Biochemist: The target is an extracellular membrane protein from Blastomyces, a CFEM domain-containing protein.

Target sequence: MKVVPVALLALIGVTAGKESKKTPPDGVAGWDECAATLKCTSDWECQQTWSCWSLALYHDTDYCACGYTLNPTQCWCWTPNGHN

Starting minibinder: MEEVKELLKEMKERLKKDPDFVKELIKAGPFFKGEDPEKKEMAKKIMMAINLLVEDENPNASPDELDEKSEEVLKKLQKMSAKEIIEAIDKILN

Modelled complex:
């Protein structure tokens, strides 16, 4: 019955926070919000904006996504000088 | 900038063979959600070109203004014929 908690906690951590197609290695980047006036419903809506493209690590919008736990309609991207 | 010009040349050649190529790619947003890798990569390249051109033409614009202008370009492209898009590309390349 048991044993599952460690792996489940890791999965919960990933799914509860910032989920994007690509995730940078630890220490490479933080995150920040973009497309401030858009209330997104999909990752593509964020990924097509200039501000998210400009923010994204390597200008690769696979590092951008729609929504995180505390703000489910806010676009965000992994970015070099972002929050940890 | 040279990477954008190469993309524009590629788009022009593709439009000669498939006049609805750009319009259908932009209009069919749902296939981006389906994550077709080839279509997604081309759409990202097109959006990159639009964003760079908008930034170049508007060096003092805010991020929100650049977002609006990029969306305007996208909407305009959806209404343009292949000939009109080719002519616009030639204007940029000159």
């Amino acid at each position: 019955m048991k044993v599952v908690p460690v792996a489940l906690l890791a999965l919960i951590g990933v799914t509860a926070g910032k989920e994007s197609k690509k995730t940078p290695p630890d220490g490479v980047a933080g995150w920040d919000e973009c497309a401030a006036t858009l209330k997104c419903t999909s990752d593509w809506e964020c990924q097509q904006t200039w501000s998210c493209w400009s923010l994204a690590l390597y200008h690769d919008t696979d590092y951008c996504a729609c929504g995180y736990t505390l703000n489910p309609t806010q676009c965000w991207c992994w970015t070099p000088n972002g929050h940890n | 900038m040279e990477e954008v010009k190469e993309l524009l040349k590629e788009m022009k050649e593709r439009l000669k063979k498939d006049p609805d190529f750009v319009k259908e790619l932009i209009k069919a947003g749902p296939f981006f959600k389906g994550e077709d890798p080839e279509k997604k990569e081309m759409a990202k390249k097109i959006m990159m070109a639009i964003n760079l051109l908008v930034e170049d033409e508007n060096p003092n614009a805010s991020p929100d203004e650049l977002d609006e202008k990029s969306e305007e370009v996208l909407k305009k492209l959806q209404k343009m014929s292949a000939k009109e898009i080719i002519e616009a590309i030639d204007k940029i390349l000159n």

Structural biologist: Every structure and outcome here is computed rather than measured, so even a believable effect on binding remains a prediction.

Biochemist: What does the first trial, Phe32→Tyr + Met47→His in the binder, do?

Structural biologist: The calculation disfavors it. Loop position 32 gains a hydroxyl, and position 47 in helix 3 becomes more polar. Neither design docks reliably, so contacts offer no explanation.

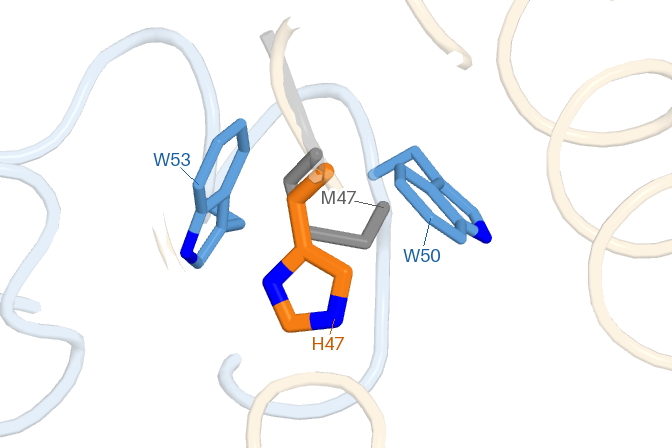
Met47→His near target Trp50 and Trp53, with the old binder overlaid on the new pose; close-ups show old side chains gray, new ones orange and target residues blue. Only one of the repeated predictions is pictured each time, with dashes for its possible hydrogen bonds; a bond that most other predictions lack is treated as absent in the text.

Biochemist: And Glu35→Asp + Glu55→Asp?

Structural biologist: Less likely to bind, by the model. Both acids, in a loop and helix 3 respectively, keep their charge but lose reach. The pose remains uncertain.

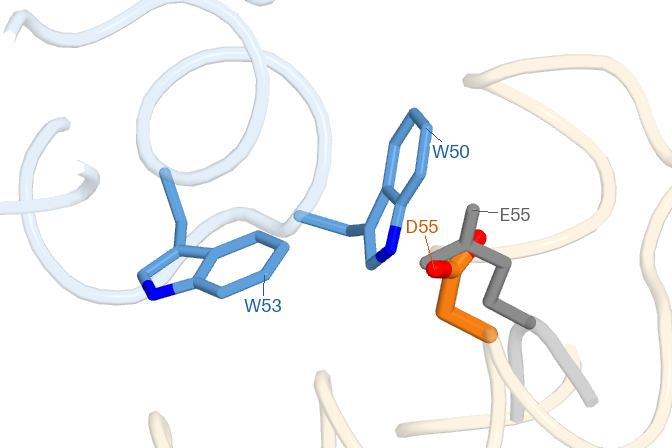
Glu55→Asp with target Trp50 and Trp53.

Biochemist: What about Leu66→Tyr, in helix 4?

Structural biologist: It is disfavored. A larger, aromatic side chain brings no dependable fit.

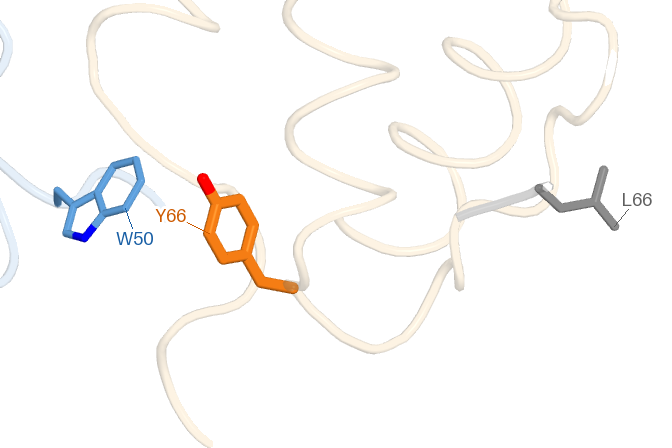
Leu66→Tyr near target Trp50, with the old binder overlaid on the new pose.

Biochemist: How does Met47→Asn + Glu55→Tyr fare?

Structural biologist: The model rates binding less likely. Helix 3 trades a hydrophobic side chain for an amide and an acid for a ring, without settling on the target.

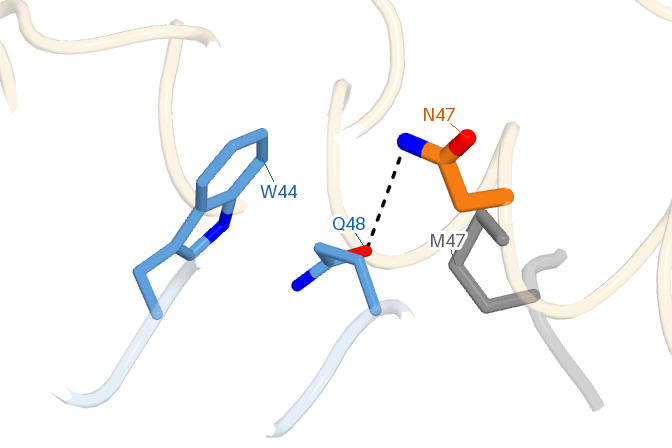
Met47→Asn with target Trp44 and Gln48.

Biochemist: Glu55→Gln?

Structural biologist: Also disfavored. This removes the charge while preserving length, and the placement stays unresolved.

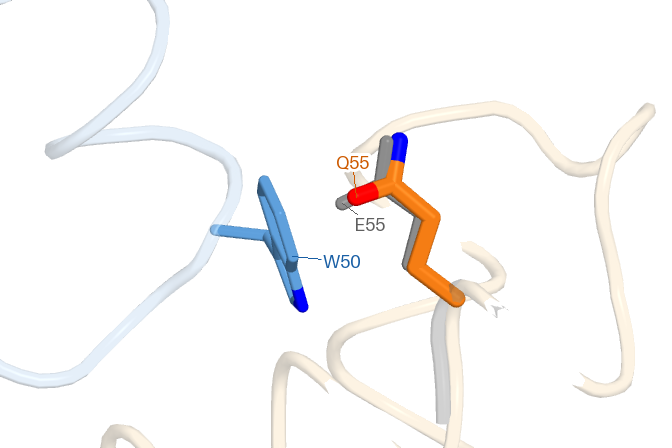
Glu55→Gln near target Trp50, with the old binder overlaid on the new pose.

Biochemist: What happens with Pro63→Glu?

Structural biologist: Predicted binding becomes less likely. A flexible acid replaces a rigid ring in helix 4, but there are no trustworthy contacts to compare.

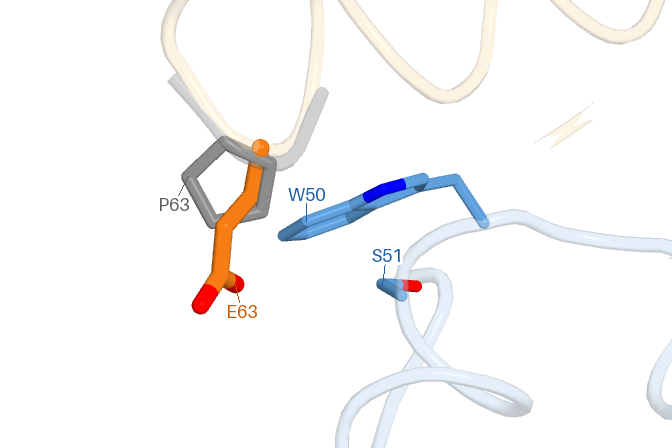
Pro63→Glu with target Trp50 and Ser51.

Biochemist: And next door, Asp64→Arg?

Structural biologist: The calculation disfavors that charge reversal, and the binder still lacks a defined position.

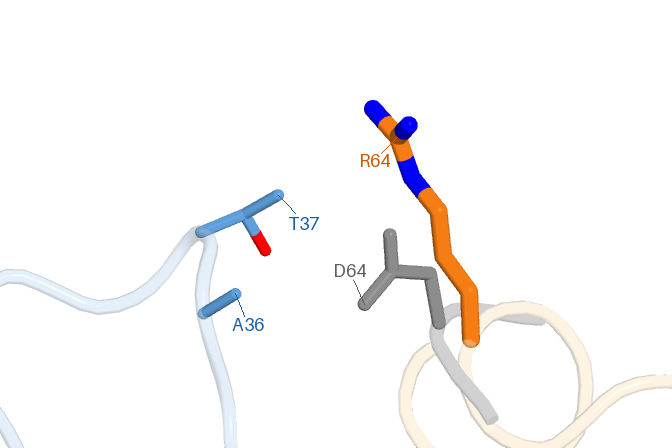
Asp64→Arg with target Ala36 and Thr37.

Biochemist: What does Phe32→Tyr do by itself?

Structural biologist: It is less likely to bind, by the model. The added hydroxyl is thus unhelpful even alone, though the uncertain pose hides why.

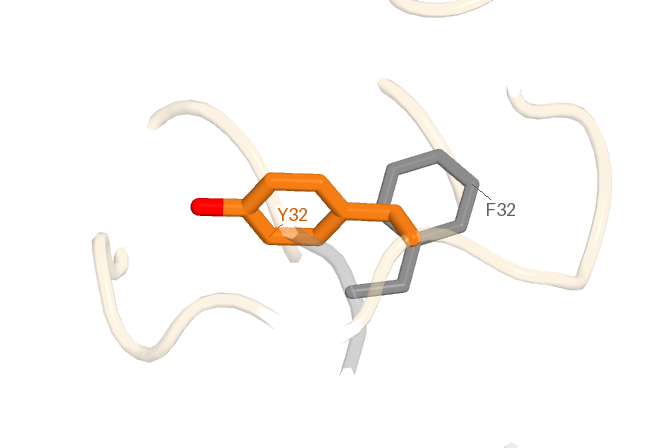
Phe32→Tyr, with the old binder overlaid on the new pose and no target residue close enough to draw.

Biochemist: Leu66→Ile?

Structural biologist: Disfavored. Moving the side chain's branch nearer the backbone yields no credible docking, so the starting design remains the current lead.

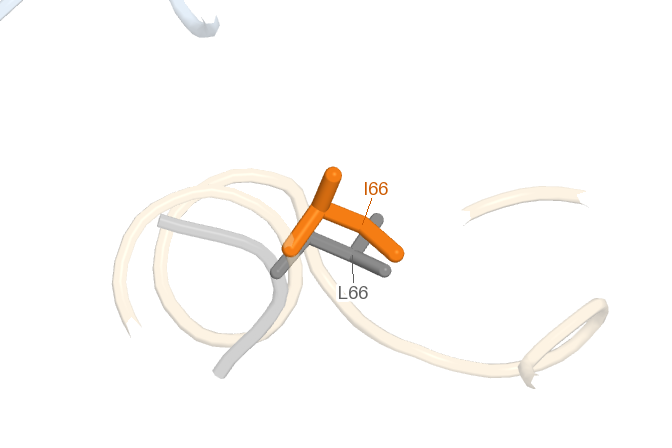
Leu66→Ile, with the old binder overlaid on the new pose and no target residue close enough to draw.

Biochemist: How about Lys33→Glu, in the loop?

Structural biologist: The calculation favors it, and it becomes the current lead. A defined pose emerges, with Glu33 just grazing target Lys21. Replacing a positive charge with a negative one near that lysine may turn repulsion into attraction, although so light a contact is thin evidence.

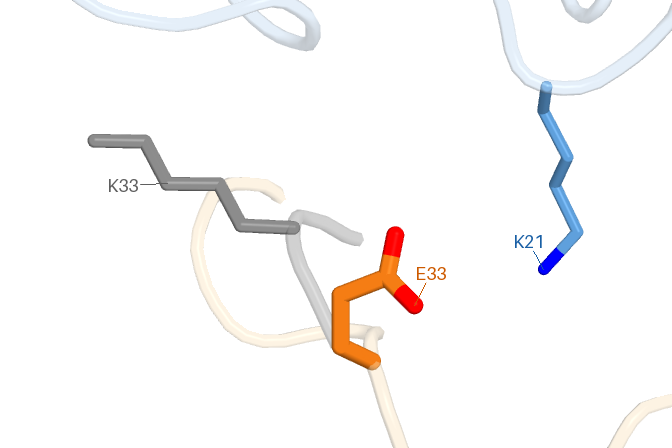
Lys33→Glu near target Lys21, with the old binder overlaid on the new pose.

Biochemist: On that background, what does Phe32→Tyr + Leu66→Phe do?

Structural biologist: It is strongly disfavored. In the current lead, Phe32 rests against target Trp44 and Leu66 against target Trp50. With both enlarged, the pose is no longer reliable. Crowding is possible, but neither substitution can be singled out.

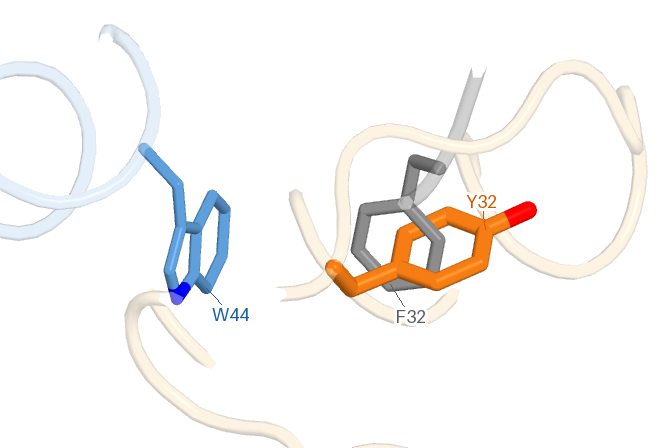
Phe32→Tyr near target Trp44, with the variant overlaid on the earlier design's pose.

Biochemist: And Phe32→Glu?

Structural biologist: More likely to bind, by the model, so it is carried forward. Position 32 gives up its packing against target Trp44 and makes no lasting contact, while the backbone of binder Ile26 gains a hydrogen bond to target Gln48. Perhaps dropping the ring, which tyrosine retains, lets this region seat better.

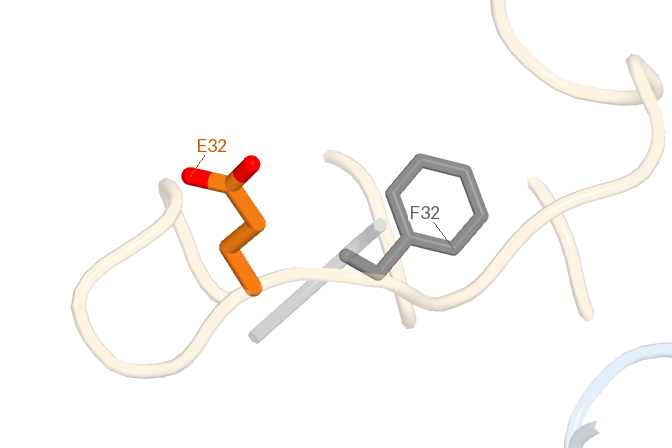
Phe32→Glu, with the old binder overlaid on the new pose and no target residue close enough to draw.

Biochemist: What about Lys44→Leu, in the binder's helix 3?

Structural biologist: Binding becomes far less likely in the model. Lys44 forms salt bridges with target Asp60 and Asp62 and lies against the latter. Leucine cannot pair with either acid, which probably explains why the docking becomes uncertain.

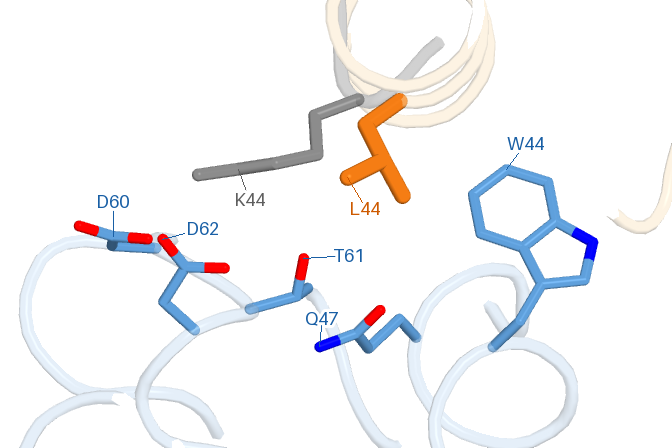
Lys44→Leu with target Trp44, Gln47, Asp60, Thr61 and Asp62.

Biochemist: How does Phe31→Met + Asn51→Phe compare?

Structural biologist: The calculation strongly favors the pair, making this the current lead. In the loop, Met31 keeps the packing that Phe31 has with target Trp44. In helix 3, Asn51 touches target Trp50 and Trp53, whereas Phe51 also reaches Gln48 and Thr49. Binder Glu55 gains a hydrogen bond to target Trp50 too. A phenyl ring plausibly suits this tryptophan-rich surface better than a small amide, but neither substitution is tested alone.

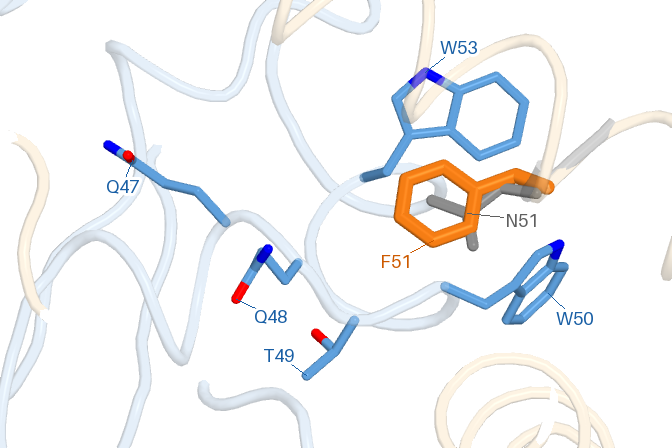
Asn51→Phe with target Gln47, Gln48, Thr49, Trp50 and Trp53.

Biochemist: Pro63→Arg?

Structural biologist: Much less likely to bind, by the model. Pro63 sits against target Trp50, and with arginine the pose loses definition. Since glutamate is also disfavored here, proline's compact, rigid shape may matter more than the sign of any charge.

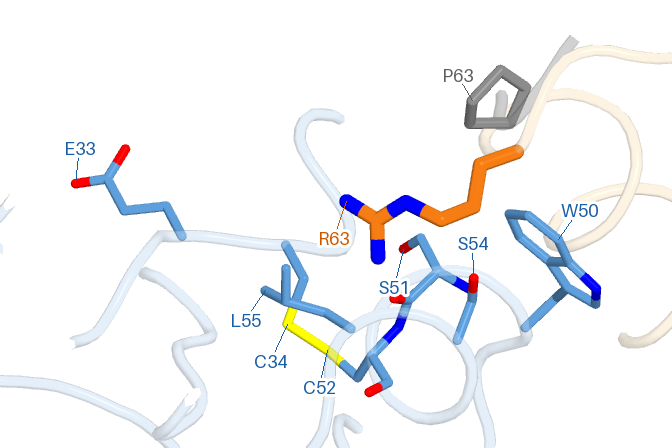
Pro63→Arg near target residues including Trp50, Ser51 and Ser54, with the variant overlaid on the earlier design's pose.

Biochemist: What comes of Lys16→Glu + Leu66→Lys?

Structural biologist: That pair is disfavored. Position 16, in helix 1, has no persistent target contact either way. Lys66 still lies against target Trp50, as leucine does. A charged chain may be a poorer partner for that ring, but the contacts don't settle the cause.

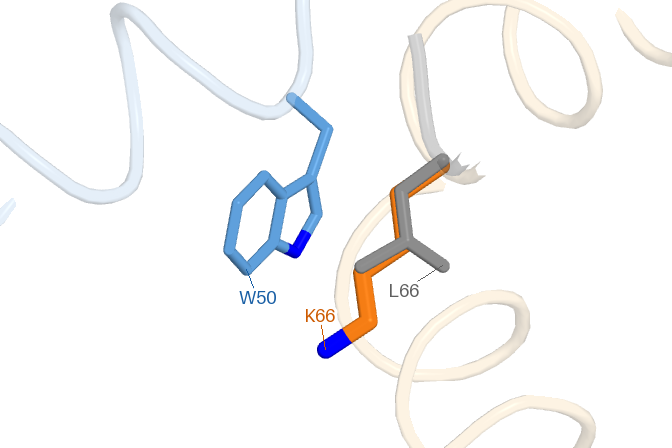
Leu66→Lys with target Trp50.

Biochemist: And Gly34→Ile + Leu66→Lys?

Structural biologist: The model makes this less likely to bind. Ile34 reaches target Trp44 from the loop, where glycine has no steady partner, and Lys66 stays against target Trp50. However, binder Ile26 loses its backbone hydrogen bond to target Gln48, and binder Glu55 loses both its hydrogen bond and its packing with target Trp50. Those losses may outweigh the new contact, with either substitution possibly responsible.

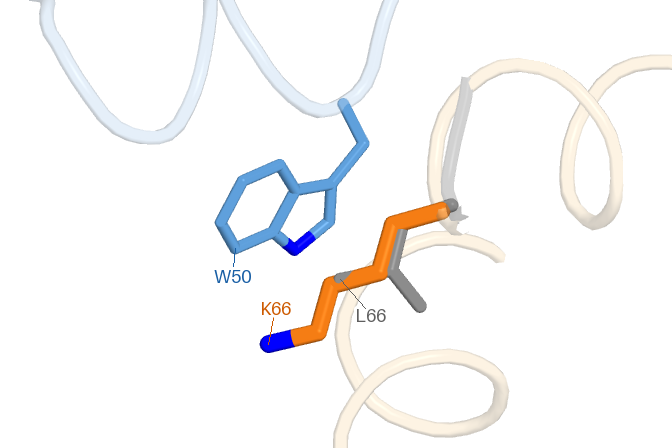
Leu66→Lys with target Trp50.

Biochemist: What does Met47→Ile do?

Structural biologist: It is heavily disfavored. Met47 nestles against target Trp44 and Gln48, while the isoleucine variant has no dependable pose. Hydrophobicity alone seems insufficient, and the site may need methionine's long, flexible chain. That fits the histidine and asparagine results, though both involve a second substitution.

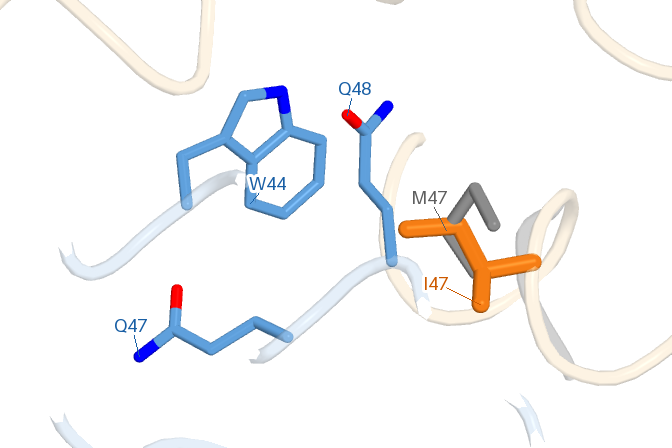
Met47→Ile near target Trp44, Gln47 and Gln48, with the variant overlaid on the earlier design's pose.

Biochemist: And Asp64→Glu?

Structural biologist: By the model, binding is far less likely. Asp64 only brushes target Ala36 and Thr37, yet one extra methylene leaves the docking unresolved. Such faint contacts don't explain so large an effect.

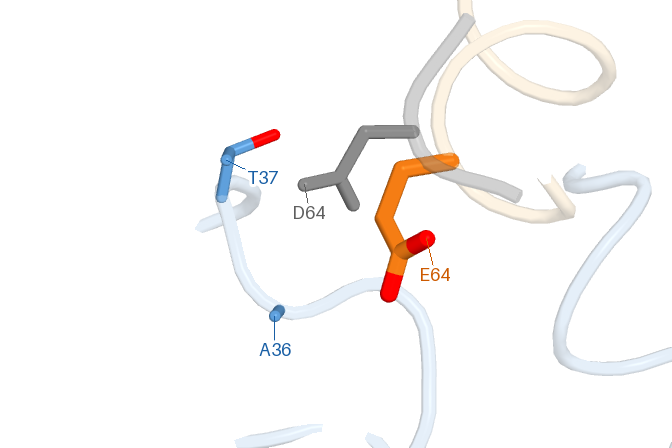
Asp64→Glu near target Ala36 and Thr37, with the variant overlaid on the earlier design's pose.

Biochemist: Which design is best overall?

Structural biologist: The one carrying Phe31→Met + Phe32→Glu + Lys33→Glu + Asn51→Phe. The calculation strongly favors it over the start and predicts its interface confidently.

Final sequence: MEEVKELLKEMKERLKKDPDFVKELIKAGPMEEGEDPEKKEMAKKIMMAIFLLVEDENPNASPDELDEKSEEVLKKLQKMSAKEIIEAIDKILN

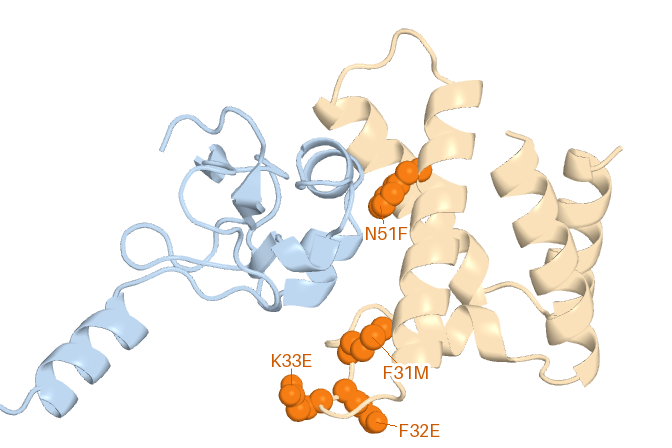
The final complex, with the target pale blue, the binder pale orange and side chains that differ from the start as orange spheres.

Biochemist: So what does this target want from a binder?

Structural biologist: The predictions favor well-fitted, largely nonpolar cover for its tryptophans. Binder Met31, Ala43 and Met47 meet target Trp44; Phe51, Pro63 and Leu66 meet Trp50; and Met48, Phe51 and Leu52 meet Trp53.

Polar contacts surround that core. Binder Lys44 pairs with target Asp60 and Asp62, and Lys40 with Asp62. Binder Glu55 hydrogen-bonds to target Trp50, and Asp67 to Ser51 and the Trp50 backbone. The backbones of binder Ile26 and Lys27 bond to target Gln48 and Trp44, respectively.

The calculation favors glutamates at binder positions 32 and 33, a positive charge at 44, flexible methionine at 47 and, within a paired change, an aromatic ring at 51. It favors avoiding tyrosine at 32, leucine at 44 and isoleucine at 47, and leaving Glu55, Pro63, Asp64 and Leu66 alone, since every variant that replaces them is disfavored.